The target was a DUF2635 domain-containing protein from Burkholderiaceae.

Target sequence: MQTKFVKPARGVVLMPERAYREMPADGTNVPVNPYYLSLLRFGDVDEAVPTTTMPKAAVSPATSGSAASSSSNS

Starting minibinder sequence: SYEDIKNEILDEIVERYKKSEELKKKMDEEMLIAFVSSAIDLIRKKYEGMELSKEDVKEILNKMFSRLKKIKGLTPRNKAKVELVLEVLNQ

Predicted structure:
């Protein structure tokens, strides 16, 4: 079974295969089928990467100069 | 058979979809079929071992989708699908 990791982009997204539960805001793996492919096309979900570890390159909130101010804009 | 019941219900929903110019702008047929198919497949799985009629499946779908309609914040595409299914099942 092919899957993709996606997360909601702009609203509550239902997961039919999980009894129509609401998709977690952090995302989840979903089957690749016409429903989810259409949601990707319409922009209701985005492809995402599962969070397994915190990347050191971004420097936690510590270096407030660049990471904190630029996280939303760049 | 269950496949026959599934196909009959899907055909009813798709026929209603095809009659609506507004729904064609909000979803495509493949997306709608996948959305509803998953619900019917869940019903088959949950009630495995029971012989459900087409009417039984429709009633269960109606209850499921009535609950979905109450969810706040649904995207317009999900909301439109839920409303379409309920409209067909209540006709």
């Amino acid at each position: 079974m092919q899957t993709k990791f996606v997360k909601p982009a702009r609203g509550v997204v239902l997961m039919p295969e999980r009894a129509y539960r609401e998709m977690p805001a952090d995302g989840t793996n979903v089957p690749v089928n016409p429903y989810y492919l259409s949601l990707l096309r319409f922009g209701d979900v985005d492809e995402a990467v599962p969070t397994t570890t915190m990347p050191k390159a971004a420097v936690s909130p510590a270096t407030s100069g660049s990471a904190a101010s630029s996280s939303s804009n760049s | 058979s269950y496949e026959d019941i599934k196909n009959e219900i899907l055909d009813e929903i798709v026929e209603r979809y095809k009659k609506s110019e507004e729904l064609k702008k909000k979803m495509d047929e493949e997306m709608l079929i996948a959305f509803v198919s998953s619900a019917i497949d869940l019903i088959r799985k949950k009630y495995e071992g029971m012989e459900l009629s087409k009417e039984d499946v429709k009633e269960i779908l109606n209850k499921m989708f009535s609950r979905l309609k109450k969810i706040k914040g649904l995207t317009p595409r999900n909301k439109a699908k839920v409303e379409l299914v309920l409209e067909v099942l209540n006709q």

All structures here were computed rather than measured, so every effect on binding should be read as a prediction.

## Variant 1: L74F and N78F

With L74F and N78F, predicted binding was far weaker than for the starting design, our first baseline. Binder L74 had rested against target V12 and L14, while binder N78 hydrogen-bonded to target Y35. The variant could not be placed reliably on the target. Two new rings may have crowded this patch, but their effects could not be separated.

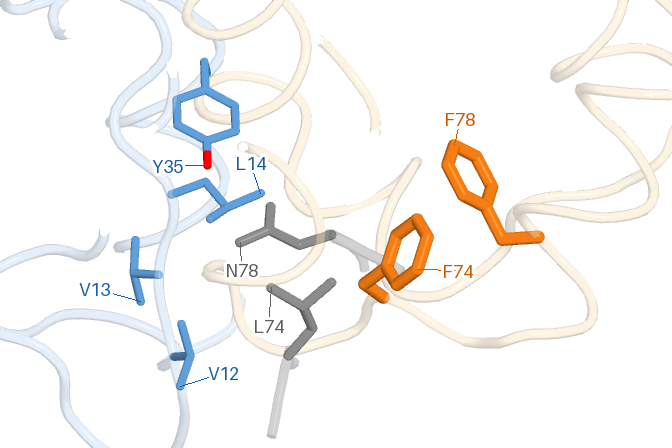
L74F and N78F laid onto the earlier design's pose near target V12, V13, L14 and Y35, with old side chains gray, new ones orange and target residues blue. Here and below, any dashes link polar atoms that lie close in one sampled model; a bond that most other predictions lack is treated as absent in the text.

## Variant 2: M64W and F65I

Given M64W and F65I, the binder was expected to bind much worse. In helix 4, M64 had lain against target Y20 and F65 had grazed it. No dependable pose emerged. A rigid tryptophan may have fitted less well than the flexible methionine, or replacing the phenylalanine may have disturbed the binder's own packing.

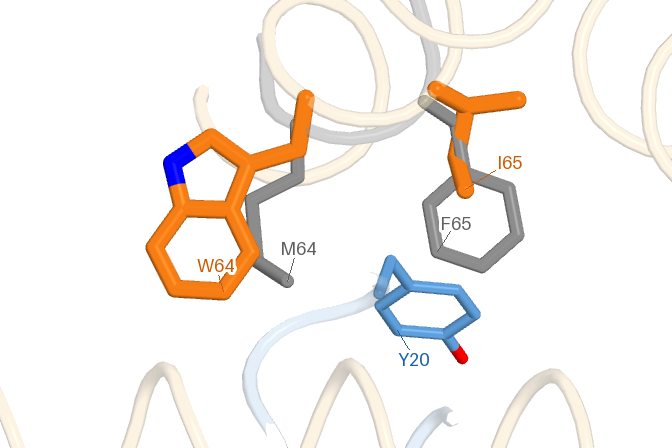
M64W and F65I beside target Y20.

## Variant 3: K26S

The K26S variant was predicted to be about as able to bind as the baseline. Lysine and serine alike only brushed target F42 from helix 2, so the long, charged side chain apparently contributed little. The hydrogen bond from binder T75 to target D44 disappeared without evident cost. The baseline kept its lysine.

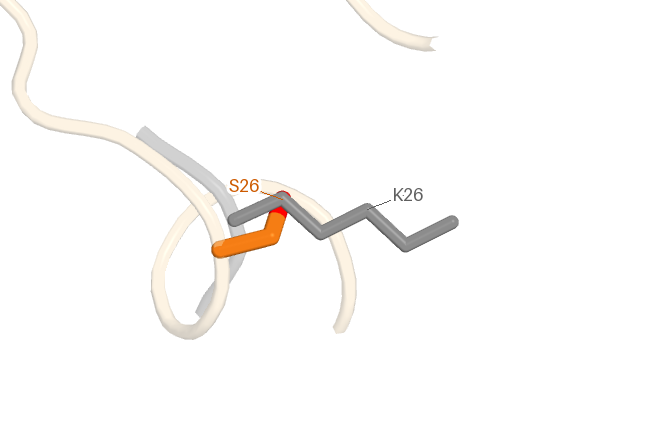
K26S, with no target residue close enough to be drawn.

## Variant 4: K26M and A39K

After K26M and A39K, the modelled binder held the target more loosely than the baseline did. K26 had been peripheral, whereas A39, in helix 3, had touched target Y20 and shared a backbone hydrogen bond with it. That made position 39 tempting to blame, but with paired mutations and an uncertain pose, the cause remained open.

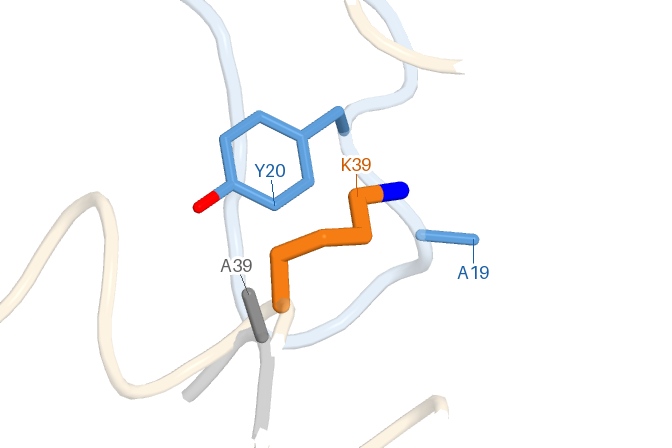
A39K near target A19 and Y20.

## Variant 5: M27H

For M27H, the prediction was weaker binding. This loop methionine had made only glancing contact with target F42, and the histidine variant gave no trustworthy pose. So little contact did not explain the loss; perhaps the methionine helped shape the loop leading into helix 3.

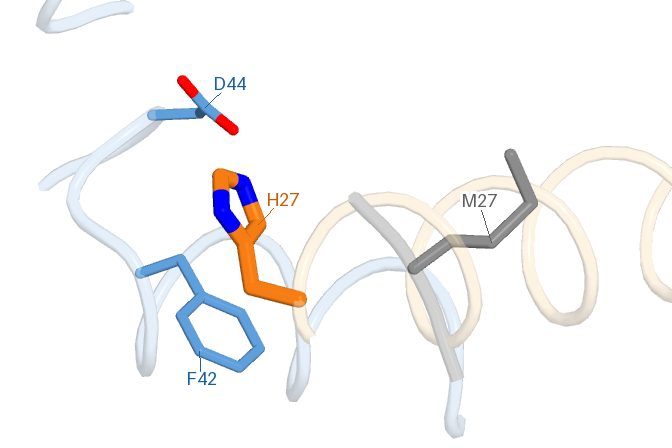
M27H near target F42 and D44.

## Variant 6: E30W and T75V

A binder carrying E30W and T75V was expected to bind worse. E30 had leaned on target P34. Binder T75 had touched target G11 and D44, hydrogen-bonded to D44, and paired its backbone with that of target V12. The new pose was unresolved. Valine resembles threonine without the hydroxyl, but K26S had shed the D44 bond harmlessly, so that bond alone seemed an insufficient explanation. The bulky tryptophan may also have mattered.

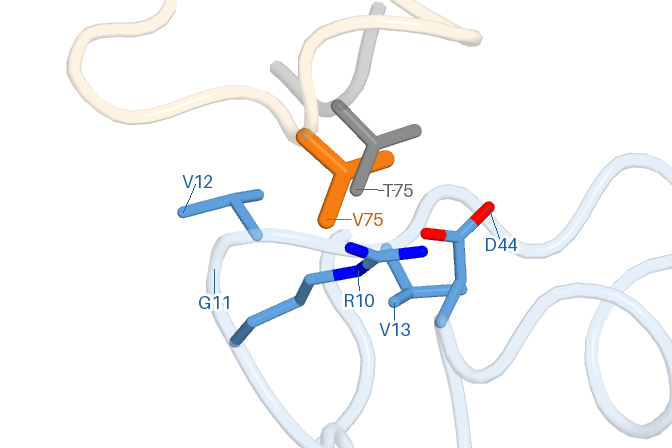
T75V among target R10, G11, V12, V13 and D44.

## Variant 7: F65A and R77W

The F65A and R77W variant was predicted to be less able to bind. Binder R77, in helix 5, had lain on target F42 and formed a salt bridge with target D44, although it also sat near the like charge of target R10. F65 had scarcely reached target Y20. With no reliable pose, I could not distinguish a poorly fitting tryptophan from a cavity left by the alanine.

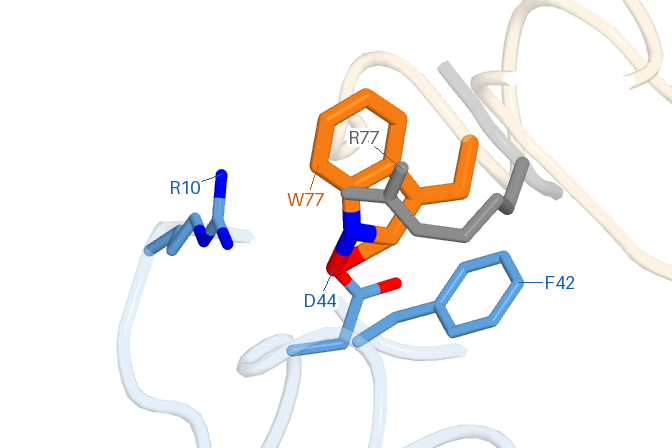
R77W near target R10, F42 and D44.

## Variant 8: K46L

After K46L, the computed grip on the target was about the same. Neither side chain made a persistent target contact from this part of helix 3, so the added hydrophobic surface presumably had nothing to bury against. The mutation was not retained.

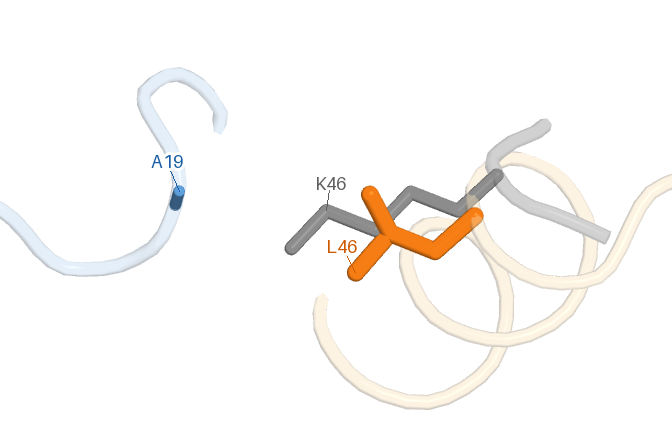
K46L, with target A19 drawn.

## Variant 9: S38Q

S38Q left predicted binding essentially unchanged. The binder's serine had touched target P16, and the longer glutamine kept that contact while reaching target E17. There was evidently room for it, but the extra reach brought no benefit, and the baseline stood.

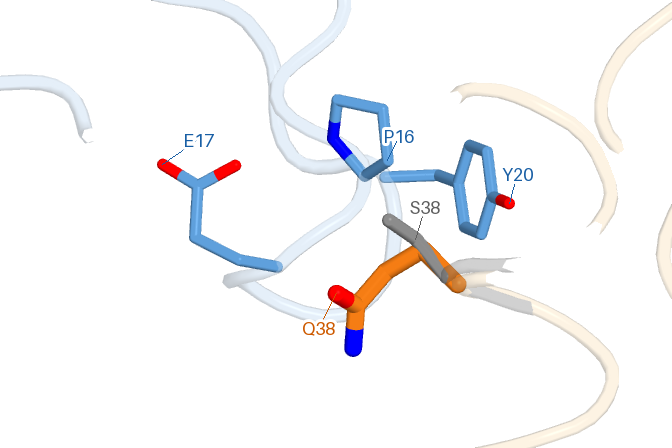
Binder S38Q near target P16, E17 and Y20.

## Variant 10: L42A and L74R

Given L42A and L74R, the binder was expected to bind worse. Binder L42 had covered target A19 and Y20, and binder L74 had met target V12 and L14. No convincing pose was found. Shortening one leucine removed nonpolar surface, while replacing the other put a charge at a hydrophobic patch; either could have contributed.

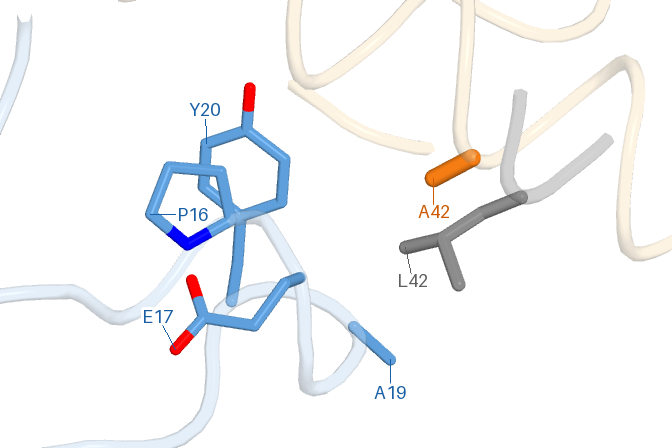
Binder L42A near target P16, E17, A19 and Y20.

## Variant 11: R77T and N78L

The R77T and N78L variant was predicted to bind about as well as the baseline. T77 stayed against target F42, replaced the salt bridge to target D44 with a hydrogen bond, and removed the positive charge near target R10. L78 traded the hydrogen bond to target Y35 for packing against that ring and target V13. Elsewhere, binder I71 met target L14 and binder M31 left target Y35. Gains and losses seemed to balance, and neither mutation was kept.

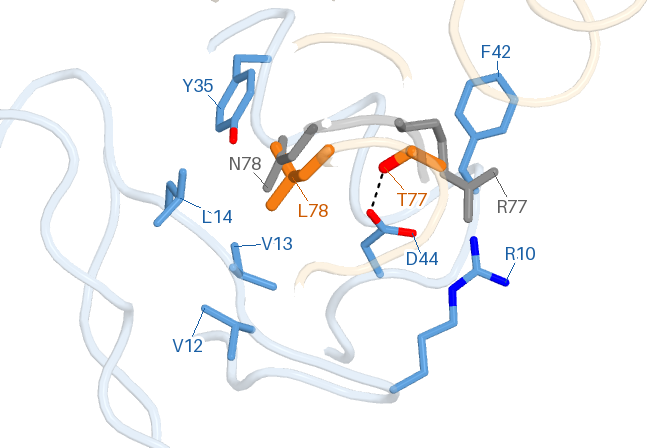
R77T and N78L among target R10, V12, V13, L14, Y35, F42 and D44.

## Variant 12: A34V

After A34V, the modelled binder held the target more tightly. The alanine, in helix 3, had touched only target Y35; valine reached target P34 as well. Its additional methyl groups probably filled space against these rings at the start of the target's helix, burying more nonpolar surface. This variant became the baseline.

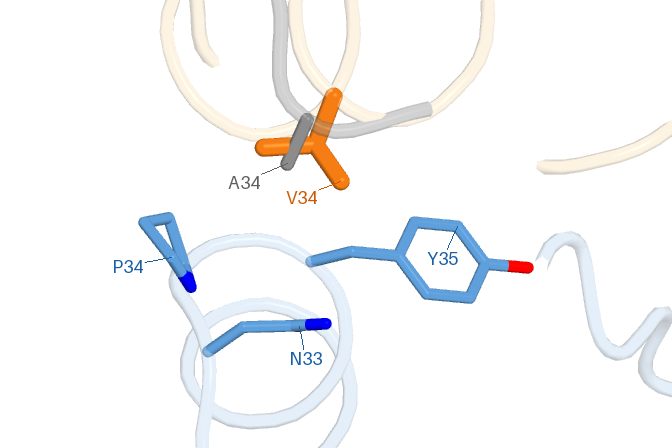
Binder A34V against target N33, P34 and Y35.

## Variant 13: L74F and R77F

For L74F with R77F, predicted binding was level with the new baseline. F74 met target V12 and L14 just as leucine had, suggesting that this ring alone had not explained the first variant's loss. F77 gave up target F42 and the salt bridge to target D44, and settled against target R10.

The neighbors shifted too. Binder T75 gained target R10 but lost its packing on D44 and its backbone bond to V12, a target residue that binder I71 and N78 now contacted. Binder L42 left target Y20. With no net gain, the baseline stayed.

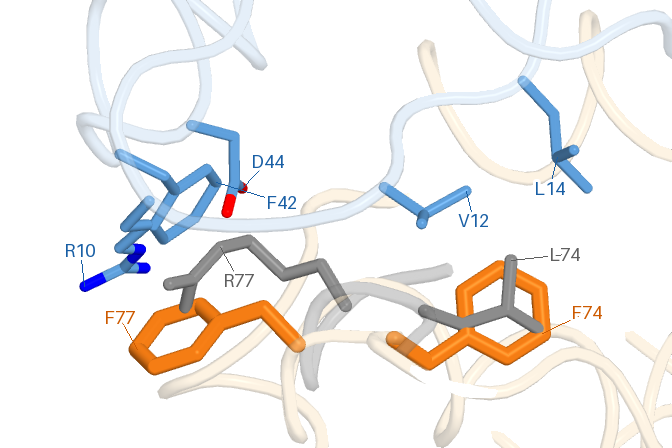
L74F and R77F near target R10, V12, L14, F42 and D44.

## Variant 14: M31S and A39K

Given M31S and A39K, the binder was expected to bind no differently. M31, in helix 3, had spanned target Y35, S38, L39 and F42, whereas serine only skimmed target P34, Y35 and S38. Binder K39 preserved both the packing and the backbone bond with target Y20, so lysine could fit here. Binder R77 gained target L39, while binder L42 and M64 lost target A19 and Y20, respectively. The methionine's broad contact seemed surprisingly dispensable, though the pair was not adopted.

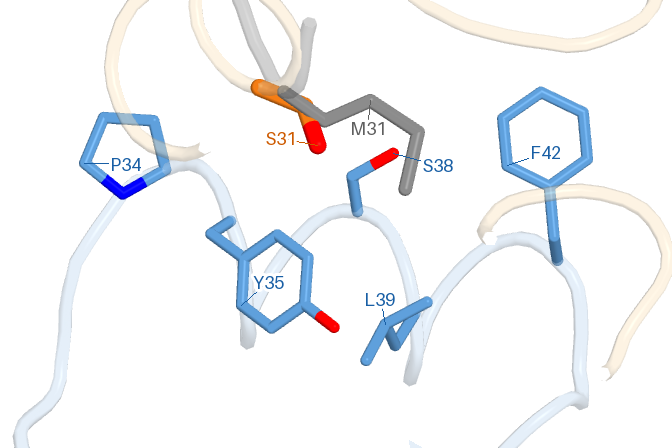
M31S facing target P34, Y35, S38, L39 and F42.

## Variant 15: E30D and M31E

The E30D and M31E variant was predicted to be better able to bind. Binder E30 had by now only grazed target P34, and the shorter aspartate sat against it. Binder E31 gave up target L39 and F42, stayed on target Y35 and S38, and hydrogen-bonded to that serine.

Binder R77 also bonded to target S38, losing its salt bridge to target D44 along with its unfavorable proximity to target R10. Binder K81 came to rest on target Y35. A polar network around the serine plausibly helped, although this comparison could not divide the credit. Both mutations entered the baseline.

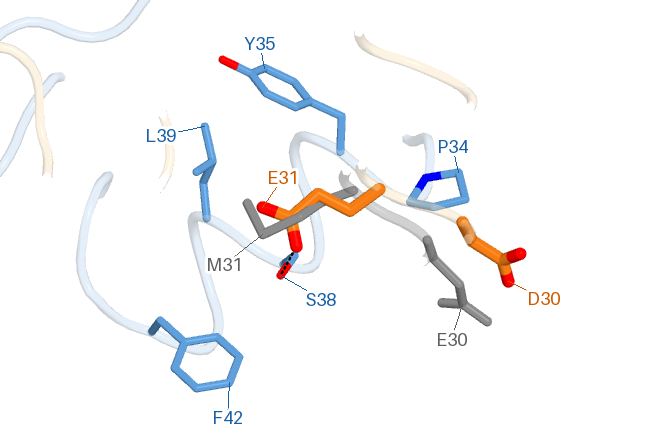
E30D and M31E facing target P34, Y35, S38, L39 and F42.

## Variant 16: S38A and A39G

After S38A and A39G, the computed hold on the target was tighter than the baseline's. Binder A38 still touched target P16, now without a hydroxyl. Binder G39 lost the packing against target Y20 but retained the backbone hydrogen bond, and binder F35 gained target L14. The trimmed face may have let helix 3 settle better against this loop, although larger residues had been tolerated at both positions. The mutations were carried forward together, their separate contributions unknown.

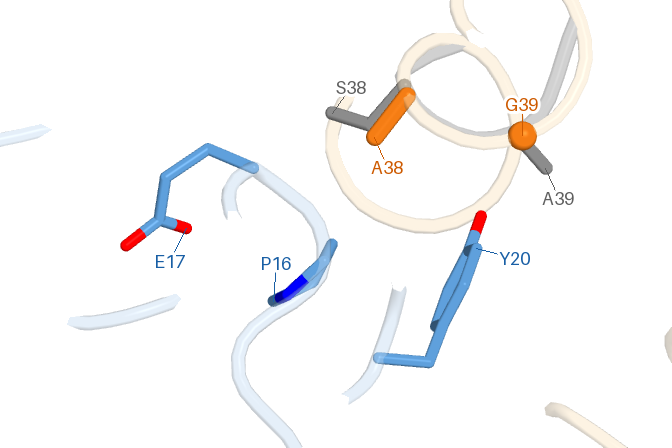
Binder S38A and A39G near target P16, E17 and Y20.

## Variant 17: E31M

With the reversion E31M, predicted binding was far weaker. Methionine recovered its contacts with target L39 and F42, but the hydrogen bonds from binder positions 31 and 77 to target S38 both vanished. Binder D28 bonded to the serine instead, apparently without making up the loss. This single mutation isolated the value of glutamate in this background, and suggested that the polar network mattered more than broader hydrophobic contact. E31 stayed.

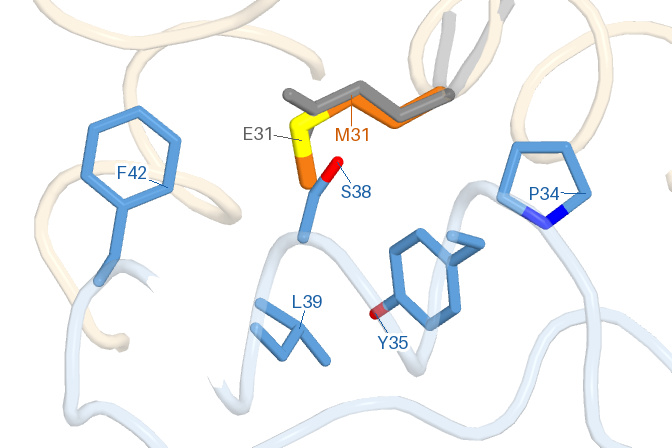
E31M facing target P34, Y35, S38, L39 and F42.

## Variant 18: L42Q

Given L42Q, the binder was expected to bind about as well as before. Glutamine kept the leucine's contact with target A19 and added a hydrogen bond to the backbone of target P16. The cost of taking its amide out of water may have offset that bond. The baseline was unchanged.

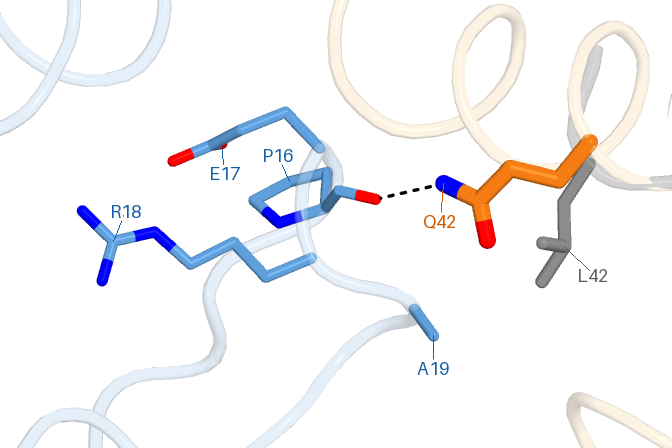
Binder L42Q near target P16, E17, R18 and A19.

## What the predictions favor

The best design was variant 16, carrying E30D, M31E, A34V, S38A and A39G. It was predicted to bind far better than the starting design, with a confidently modelled interface.

Final sequence: SYEDIKNEILDEIVERYKKSEELKKKMDEDELIVFVSAGIDLIRKKYEGMELSKEDVKEILNKMFSRLKKIKGLTPRNKAKVELVLEVLNQ

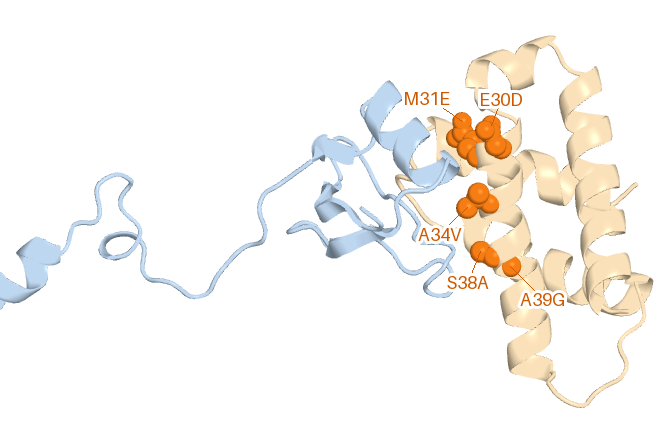
The final complex, with the target pale blue, the binder pale orange and side chains that differ from the start as orange spheres.

At the target's helix, the predictions favored a compact hydrophobic valine at binder position 34, against target P34 and Y35, and glutamate at 31, bonding to target S38 alongside binder R77. Aspartate suited position 30, though it was never tested alone. Binder N78 and K81 also engaged target Y35.

Along the target's loop, the favored arrangement paired small residues at binder 38 and 39 with an aromatic F35, never mutated, which reached target L14, P16, Y20 and Y35. Hydrophobic M64, F65 and L68 on the binder surrounded target Y20. Binder L74 covered target V12 and L14, while its neighbors G73 and T75 made backbone bonds to V12. Binder position 42 accepted leucine or glutamine.

The predictions argued most directly against methionine at 31 and histidine at 27. Tryptophan at 30, 64 or 77, smaller residues at 65, arginine at 74 and phenylalanine at 78 also warranted caution, though each appeared only in a weakened pair. Extra contact alone was a poor guide: the models favored a snug nonpolar fit at target P34 and Y35, with polar partners for target S38.